# Nanobody mutations at the sheet face of an archaeal ACT domain

A histidine sits among the valines, leucines and isoleucines of a β-sheet in the target, an ACT domain protein from an uncultured archaeon. It offers a polar spot on a largely hydrophobic face, with basic residues toward the rim. All structures and binding effects described here come from computation, not experiment.

Target sequence: METSVSKSNKSFPWTRVLVAIIEDRPNIIGPCCVVLGEGKINIASMHVGRIAEGRPQLMVLGIDQMVSDEIMKKFSSVPGVLSAKMVEL

Starting nanobody (VHH): QVQLQESGGGLVQAGGSLRLSCAASEHTGVIIVMGWFRQAPGKEREFVAAIDADTGTPYYADSVKGRFTISRDNAKRTQYLQMSSLKPEDTAVYYCAAWIVSLRGGEPALYQYWGQGTQVTVSS

Numbering is sequential along each chain rather than by an antibody scheme. The histidine is target H47. At the start, the binder's CDR1 and CDR3 cover the hydrophobic face, CDR2 reaches the rim, and framework F47 rests on target I51, A52 and R55. Each mutant is built on, and compared with, the best design so far, called the incumbent.

## V101I/L103I

With V101I/L103I in CDR3, the modelled interface deteriorates. Binder V101 touches target V60 and L89, and the longer isoleucine also reaches V17 and V19. At binder position 103, isoleucine keeps target L89 but loses W14. Broader contact at one position therefore does not ensure a better design, although either mutation could be responsible.

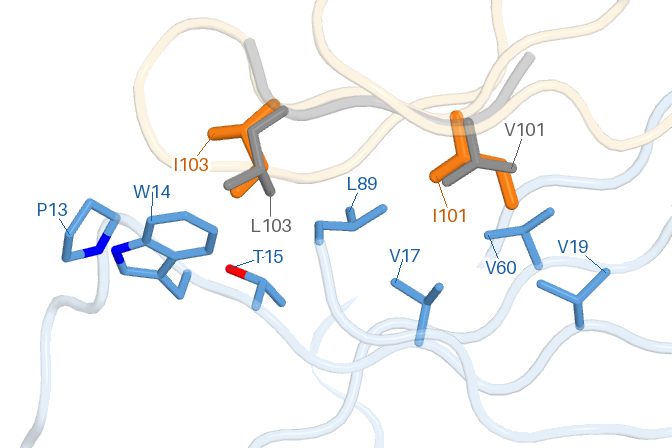
V101I/L103I near target W14, V17, V19, V60 and L89, with old side chains in gray, new ones in orange and target residues in blue. Dashes in these pictures mark polar contacts in a single prediction; the description keeps to bonds found in a majority of the models.

## W99Y/L110E

The CDR3 mutant W99Y/L110E ranks far worse. In the incumbent, binder W99 lies against target I51 and L58, and binder L110 also meets L58. The mutant cannot be placed reliably. A smaller ring and a carboxylate on the same hydrophobic patch are both plausible liabilities.

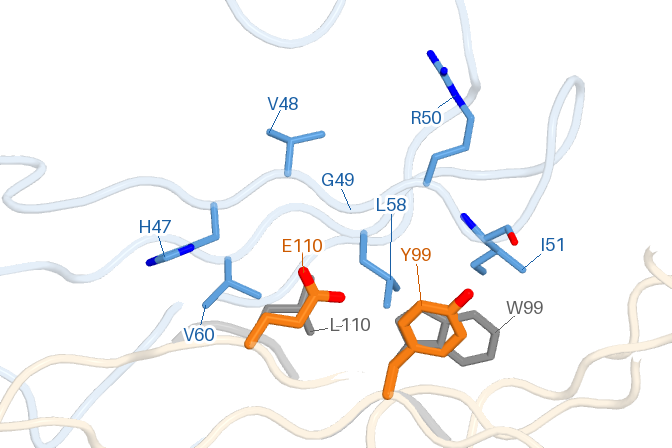
W99Y/L110E laid onto the earlier pose, near target H47, I51, L58 and V60.

## S102Y/L110E

Predicted binding is sharply reduced by S102Y/L110E. Binder S102, in CDR3, only grazes target L89, and binder L110 covers target L58. Again no dependable pose emerges. The recurrence casts suspicion on glutamate, which is costly to bury, but the bulky tyrosine may also interfere.

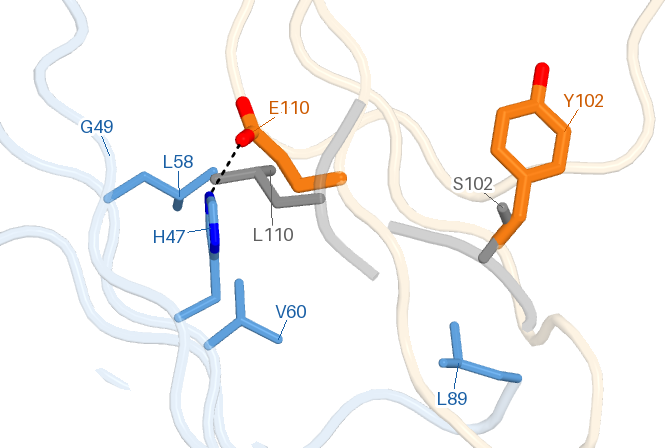
S102Y/L110E near target H47, L58, V60 and L89.

## I32T/P108W

For I32T/P108W, the predicted effect is strongly negative. In CDR1, threonine keeps the isoleucine's contacts with target V19 and L58 but brings a hydroxyl to nonpolar neighbors. In CDR3, binder P108 touches target W14 and V17 and makes a backbone hydrogen bond to H47. Tryptophan spreads across target V17, H47, V60, G62 and L89 but loses W14 and that bond, suggesting that its bulk displaces the loop.

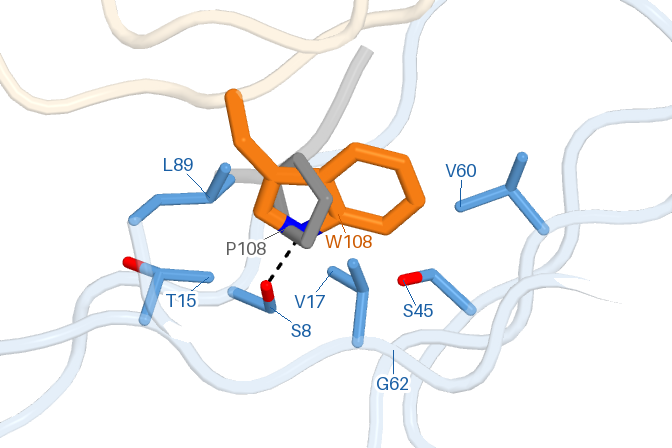
P108W near target T15, V17, V60, G62 and L89.

## Y59S/L103R

Y59S/L103R leaves predicted binding essentially unchanged. In CDR2, binder Y59 leans on target P56, whereas serine just brushes R55. Arginine at binder position 103 retains target L89, probably through its aliphatic stem, but loses W14.

Elsewhere, binder F37 gains target I51 and A52, binder A109 gains target H47, and binder D52 loses target I21 and its hydrogen bond to S83. These shifts may offset one another. The starting design remains the incumbent.

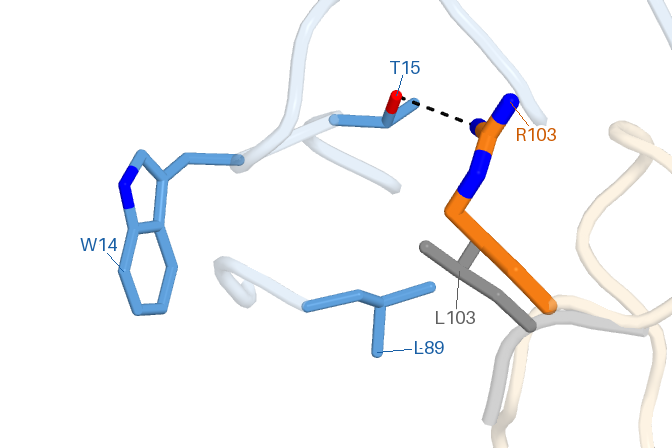
L103R near target W14, T15 and L89.

## W99Q/P108S

The modelled interface deteriorates severely with W99Q/P108S, and the binder's position becomes uncertain. Both CDR3 mutations put polar groups where nonpolar rings meet the target: position 99 at target I51 and L58, and position 108 at target W14 and V17. Serine also lacks proline's restraint on the loop.

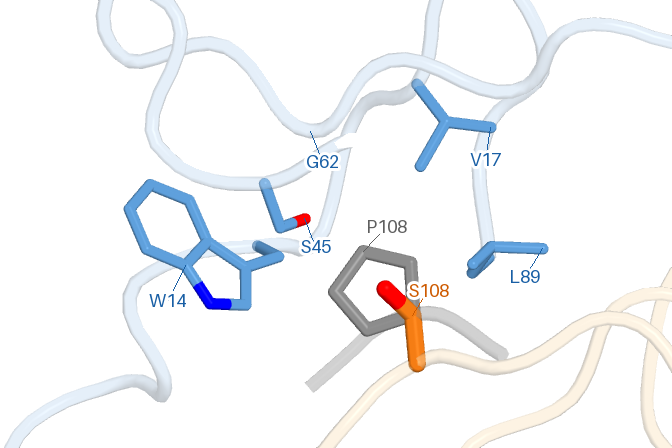
P108S laid onto the earlier pose, near target W14, V17 and L89.

## D54P/L103K

D54P/L103K ranks well below the incumbent. Binder D54, in CDR2, forms a salt bridge with target K85, which proline hardly contacts. Lysine at binder position 103 preserves the leucine's contacts with target W14 and L89. Since a positive charge there is tolerated in Y59S/L103R, the lost salt bridge or proline's backbone constraint is the likelier cause.

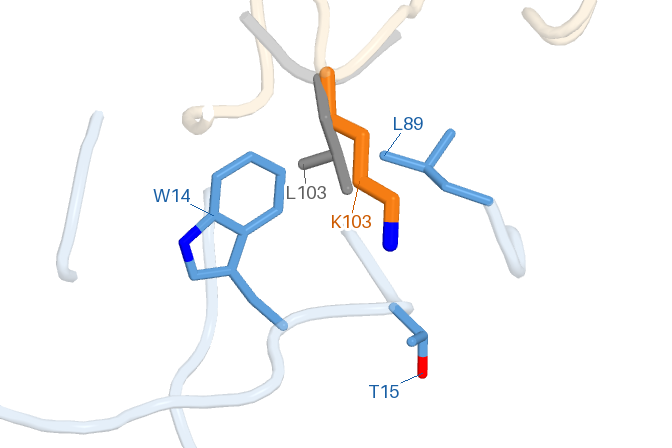
L103K near target W14, T15 and L89.

## Y59N/I100V

Predicted binding is improved by Y59N/I100V. Binder position 59 exchanges tyrosine's contact with target P56 for a hydrogen bond from asparagine to target R55, a fitting interaction at the polar rim. Position 100, in CDR3, has no steady target contact before or after. Binder F37 gains target A52, while binder I32 loses target L58.

The new hydrogen bond is the most direct explanation, though valine could influence loop shape. This mutant becomes the incumbent.

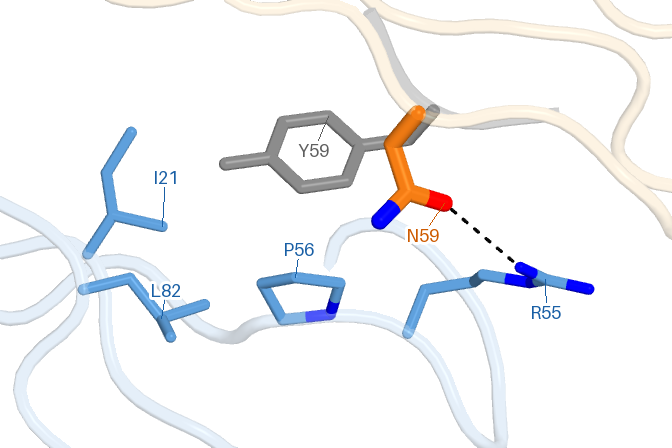
Y59N near target R55 and P56.

## P108I/A109G

The CDR3 mutations P108I/A109G have a positive predicted effect. In the current incumbent, binder P108 packs only against target V17. Isoleucine adds target T15 and H47 and forms the backbone hydrogen bond to H47 seen in the starting design. Binder position 109 only skims target H47 as either alanine or glycine.

Binder I32 also regains target L58, and binder L103 gains target T15. Isoleucine plausibly fills the space better while glycine lets the loop settle. Both mutations carry forward.

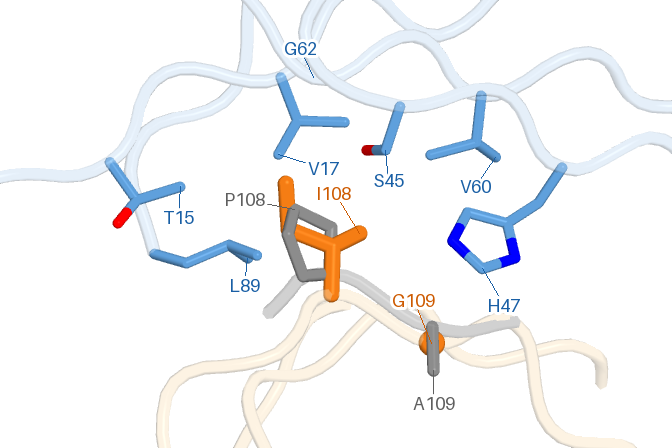
P108I/A109G near target T15, V17, H47 and V60.

## D54T/W99F

D54T/W99F ranks far worse. The binder adopts a different pose, in which position 54 loses its salt bridge to target K85 and only lightly meets S45, H47 and G62. Binder position 99 leaves target I51 and L58 for F12 and L89. Weakening a charged anchor and an aromatic one together may leave too little to fix the orientation.

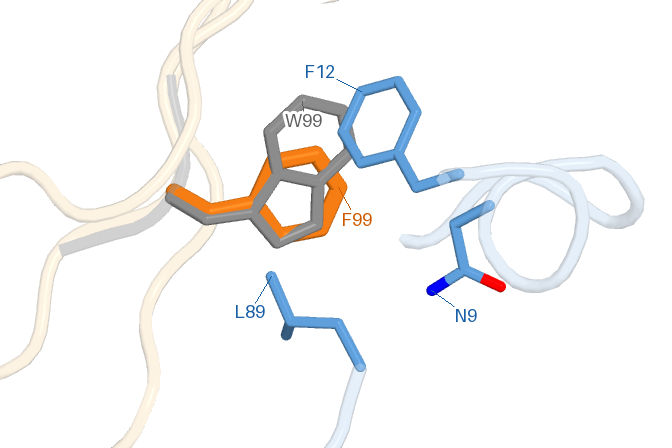
W99F with the old binder laid onto the new pose, near target N9, F12 and L89.

## I108V/L110V

With I108V/L110V, predicted binding is greatly reduced. Binder position 108 keeps target V17 and the backbone hydrogen bond, but trades packing on target T15 and H47 for W14 and L89. Position 110 moves from target L58 and V60 to H47 and V60. Binder V33 also loses target L58, and binder D52 loses target I21. Both valines are hydrophobic, so reach and shape appear to matter as well.

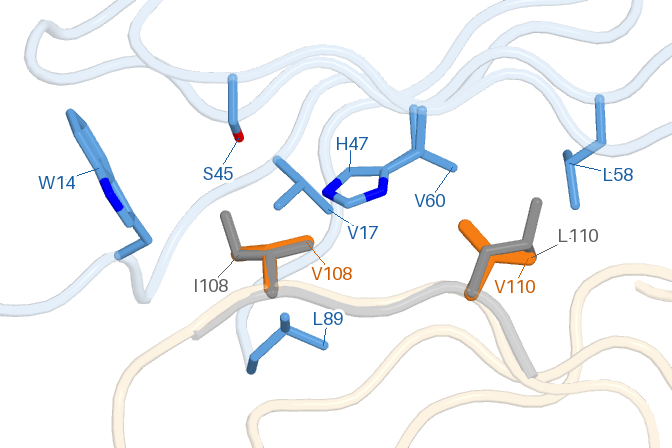
I108V/L110V near target W14, V17, H47, L58, V60 and L89.

## N59L/G109Y

The predicted effect of N59L/G109Y is heavily negative, and no reliable pose is found. Leucine's side chain cannot reproduce the hydrogen bond from binder N59 to target R55. Earlier designs dock without that bond, so crowding by tyrosine at binder position 109, beside target H47, is the stronger suspect for the lost pose.

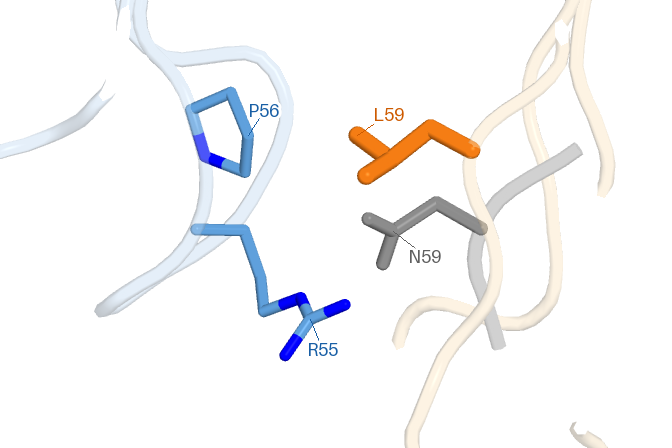
N59L near target R55 and P56.

## S102F/I108Q

Under S102F/I108Q, the modelled interface deteriorates drastically and has no well-defined arrangement. Glutamine puts an amide where binder I108 fits against target T15, V17 and H47. Phenylalanine, like tyrosine earlier, adds a ring where binder S102 scarcely reaches target L89. Either change could disrupt CDR3.

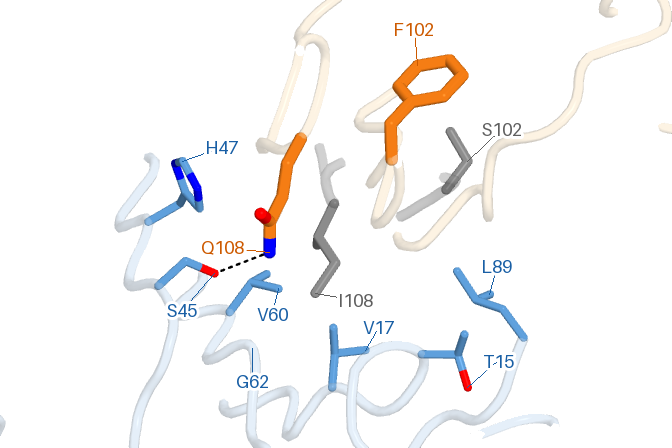
S102F/I108Q near target T15, V17, H47 and L89.

## I32L/Q112K

I32L/Q112K ranks better. Leucine at binder position 32 meets the same target residues as isoleucine, V19 and L58, and position 112 in CDR3 has no steady contact in either form. Binder L110 gains target H47, but binder D52 loses target I21, binder V101 loses target V60, and binder K65 approaches the like-charged target R55.

These contacts do not clearly explain the gain, although leucine's branching may fit better. The mutant becomes the incumbent.

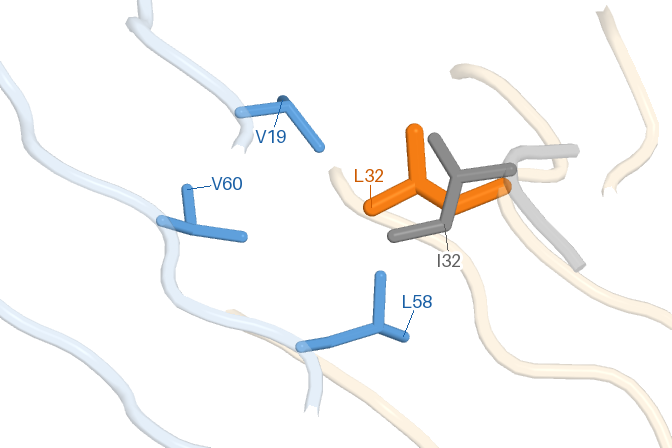
I32L near target V19, L58 and V60.

## W99L/L103T

Predicted binding is much reduced with W99L/L103T, which has no trustworthy pose. Leucine offers less surface than binder W99 to target I51 and L58, and threonine is shorter and more polar than binder L103, which lies on target T15 and L89. Every replacement of W99 accompanies a large loss, though always alongside another mutation.

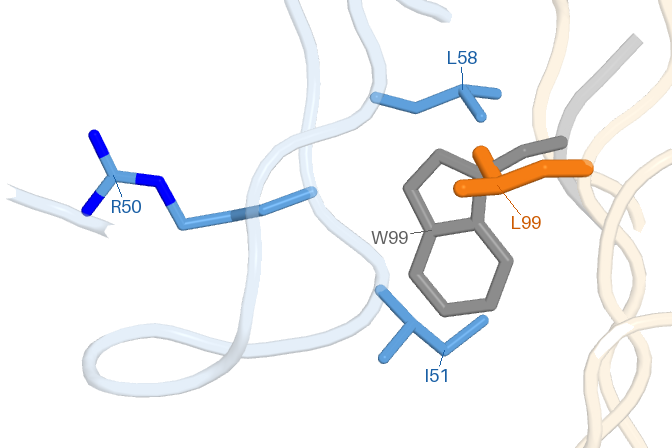
W99L near target R50, I51 and L58.

## D52N/I108A

D52N/I108A has a large negative predicted effect. Binder D52, in CDR2, is only marginally in contact with target I21, S83 and K85, and neutral asparagine grazes just I21 and S83. Alanine at binder position 108 loses the packing on target T15, V17 and H47 and the backbone hydrogen bond, leaving faint contact with V17, H47 and L89.

Binder K65 no longer sits close to target R55, but this does not compensate. The underfilled space at position 108 is the likelier cause.

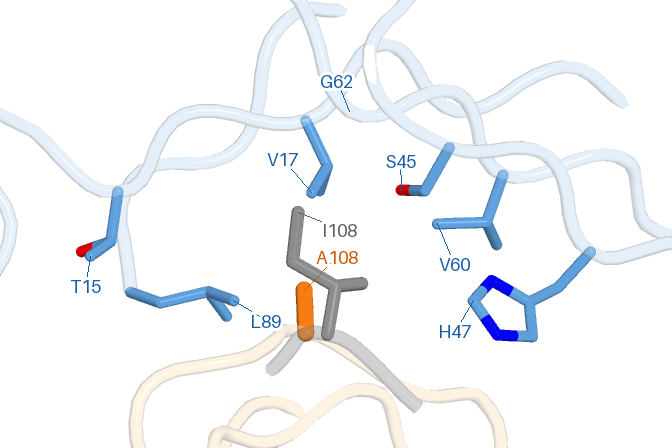
I108A near target T15, V17, H47 and L89.

## The resulting design

The best design carries I32L/Y59N/I100V/P108I/A109G/Q112K. It ranks far better than the start, and its interface is predicted with confidence.

Final sequence: QVQLQESGGGLVQAGGSLRLSCAASEHTGVILVMGWFRQAPGKEREFVAAIDADTGTPNYADSVKGRFTISRDNAKRTQYLQMSSLKPEDTAVYYCAAWVVSLRGGEIGLYKYWGQGTQVTVSS

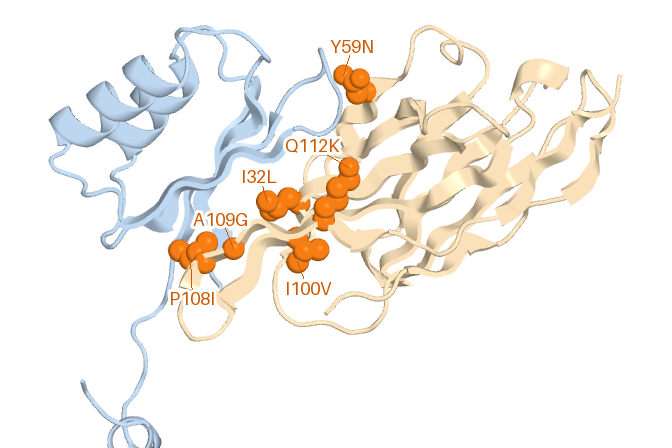
The final complex, with the target in pale blue, the binder in pale orange and side chains that differ from the start as orange spheres.

## What the predictions favor

The predictions favor a closely fitted hydrophobic core, with the caveat that all mutations are tested in pairs. Binder W99, L32, V33 and L110 converge on target L58, with W99, V33 and framework F47 also covering target I51. Binder I108 fits against target T15, V17 and H47 and makes a backbone hydrogen bond to H47. Binder V101 and L103 cover target L89, with position 103 appearing more tolerant of a long, charged side chain.

At the rim, the favored partners are polar: an acid at binder position 54 for target K85, and asparagine at position 59 for target R55, which also hydrogen-bonds to the backbone of binder Y60.

The predictions argue against replacing binder W99, removing the charge at position 54, shortening or adding polarity at positions 108 and 110, and placing large rings at positions 102, 108 or 109. Across the sheet, they favor side chains of matching size and shape over sheer bulk.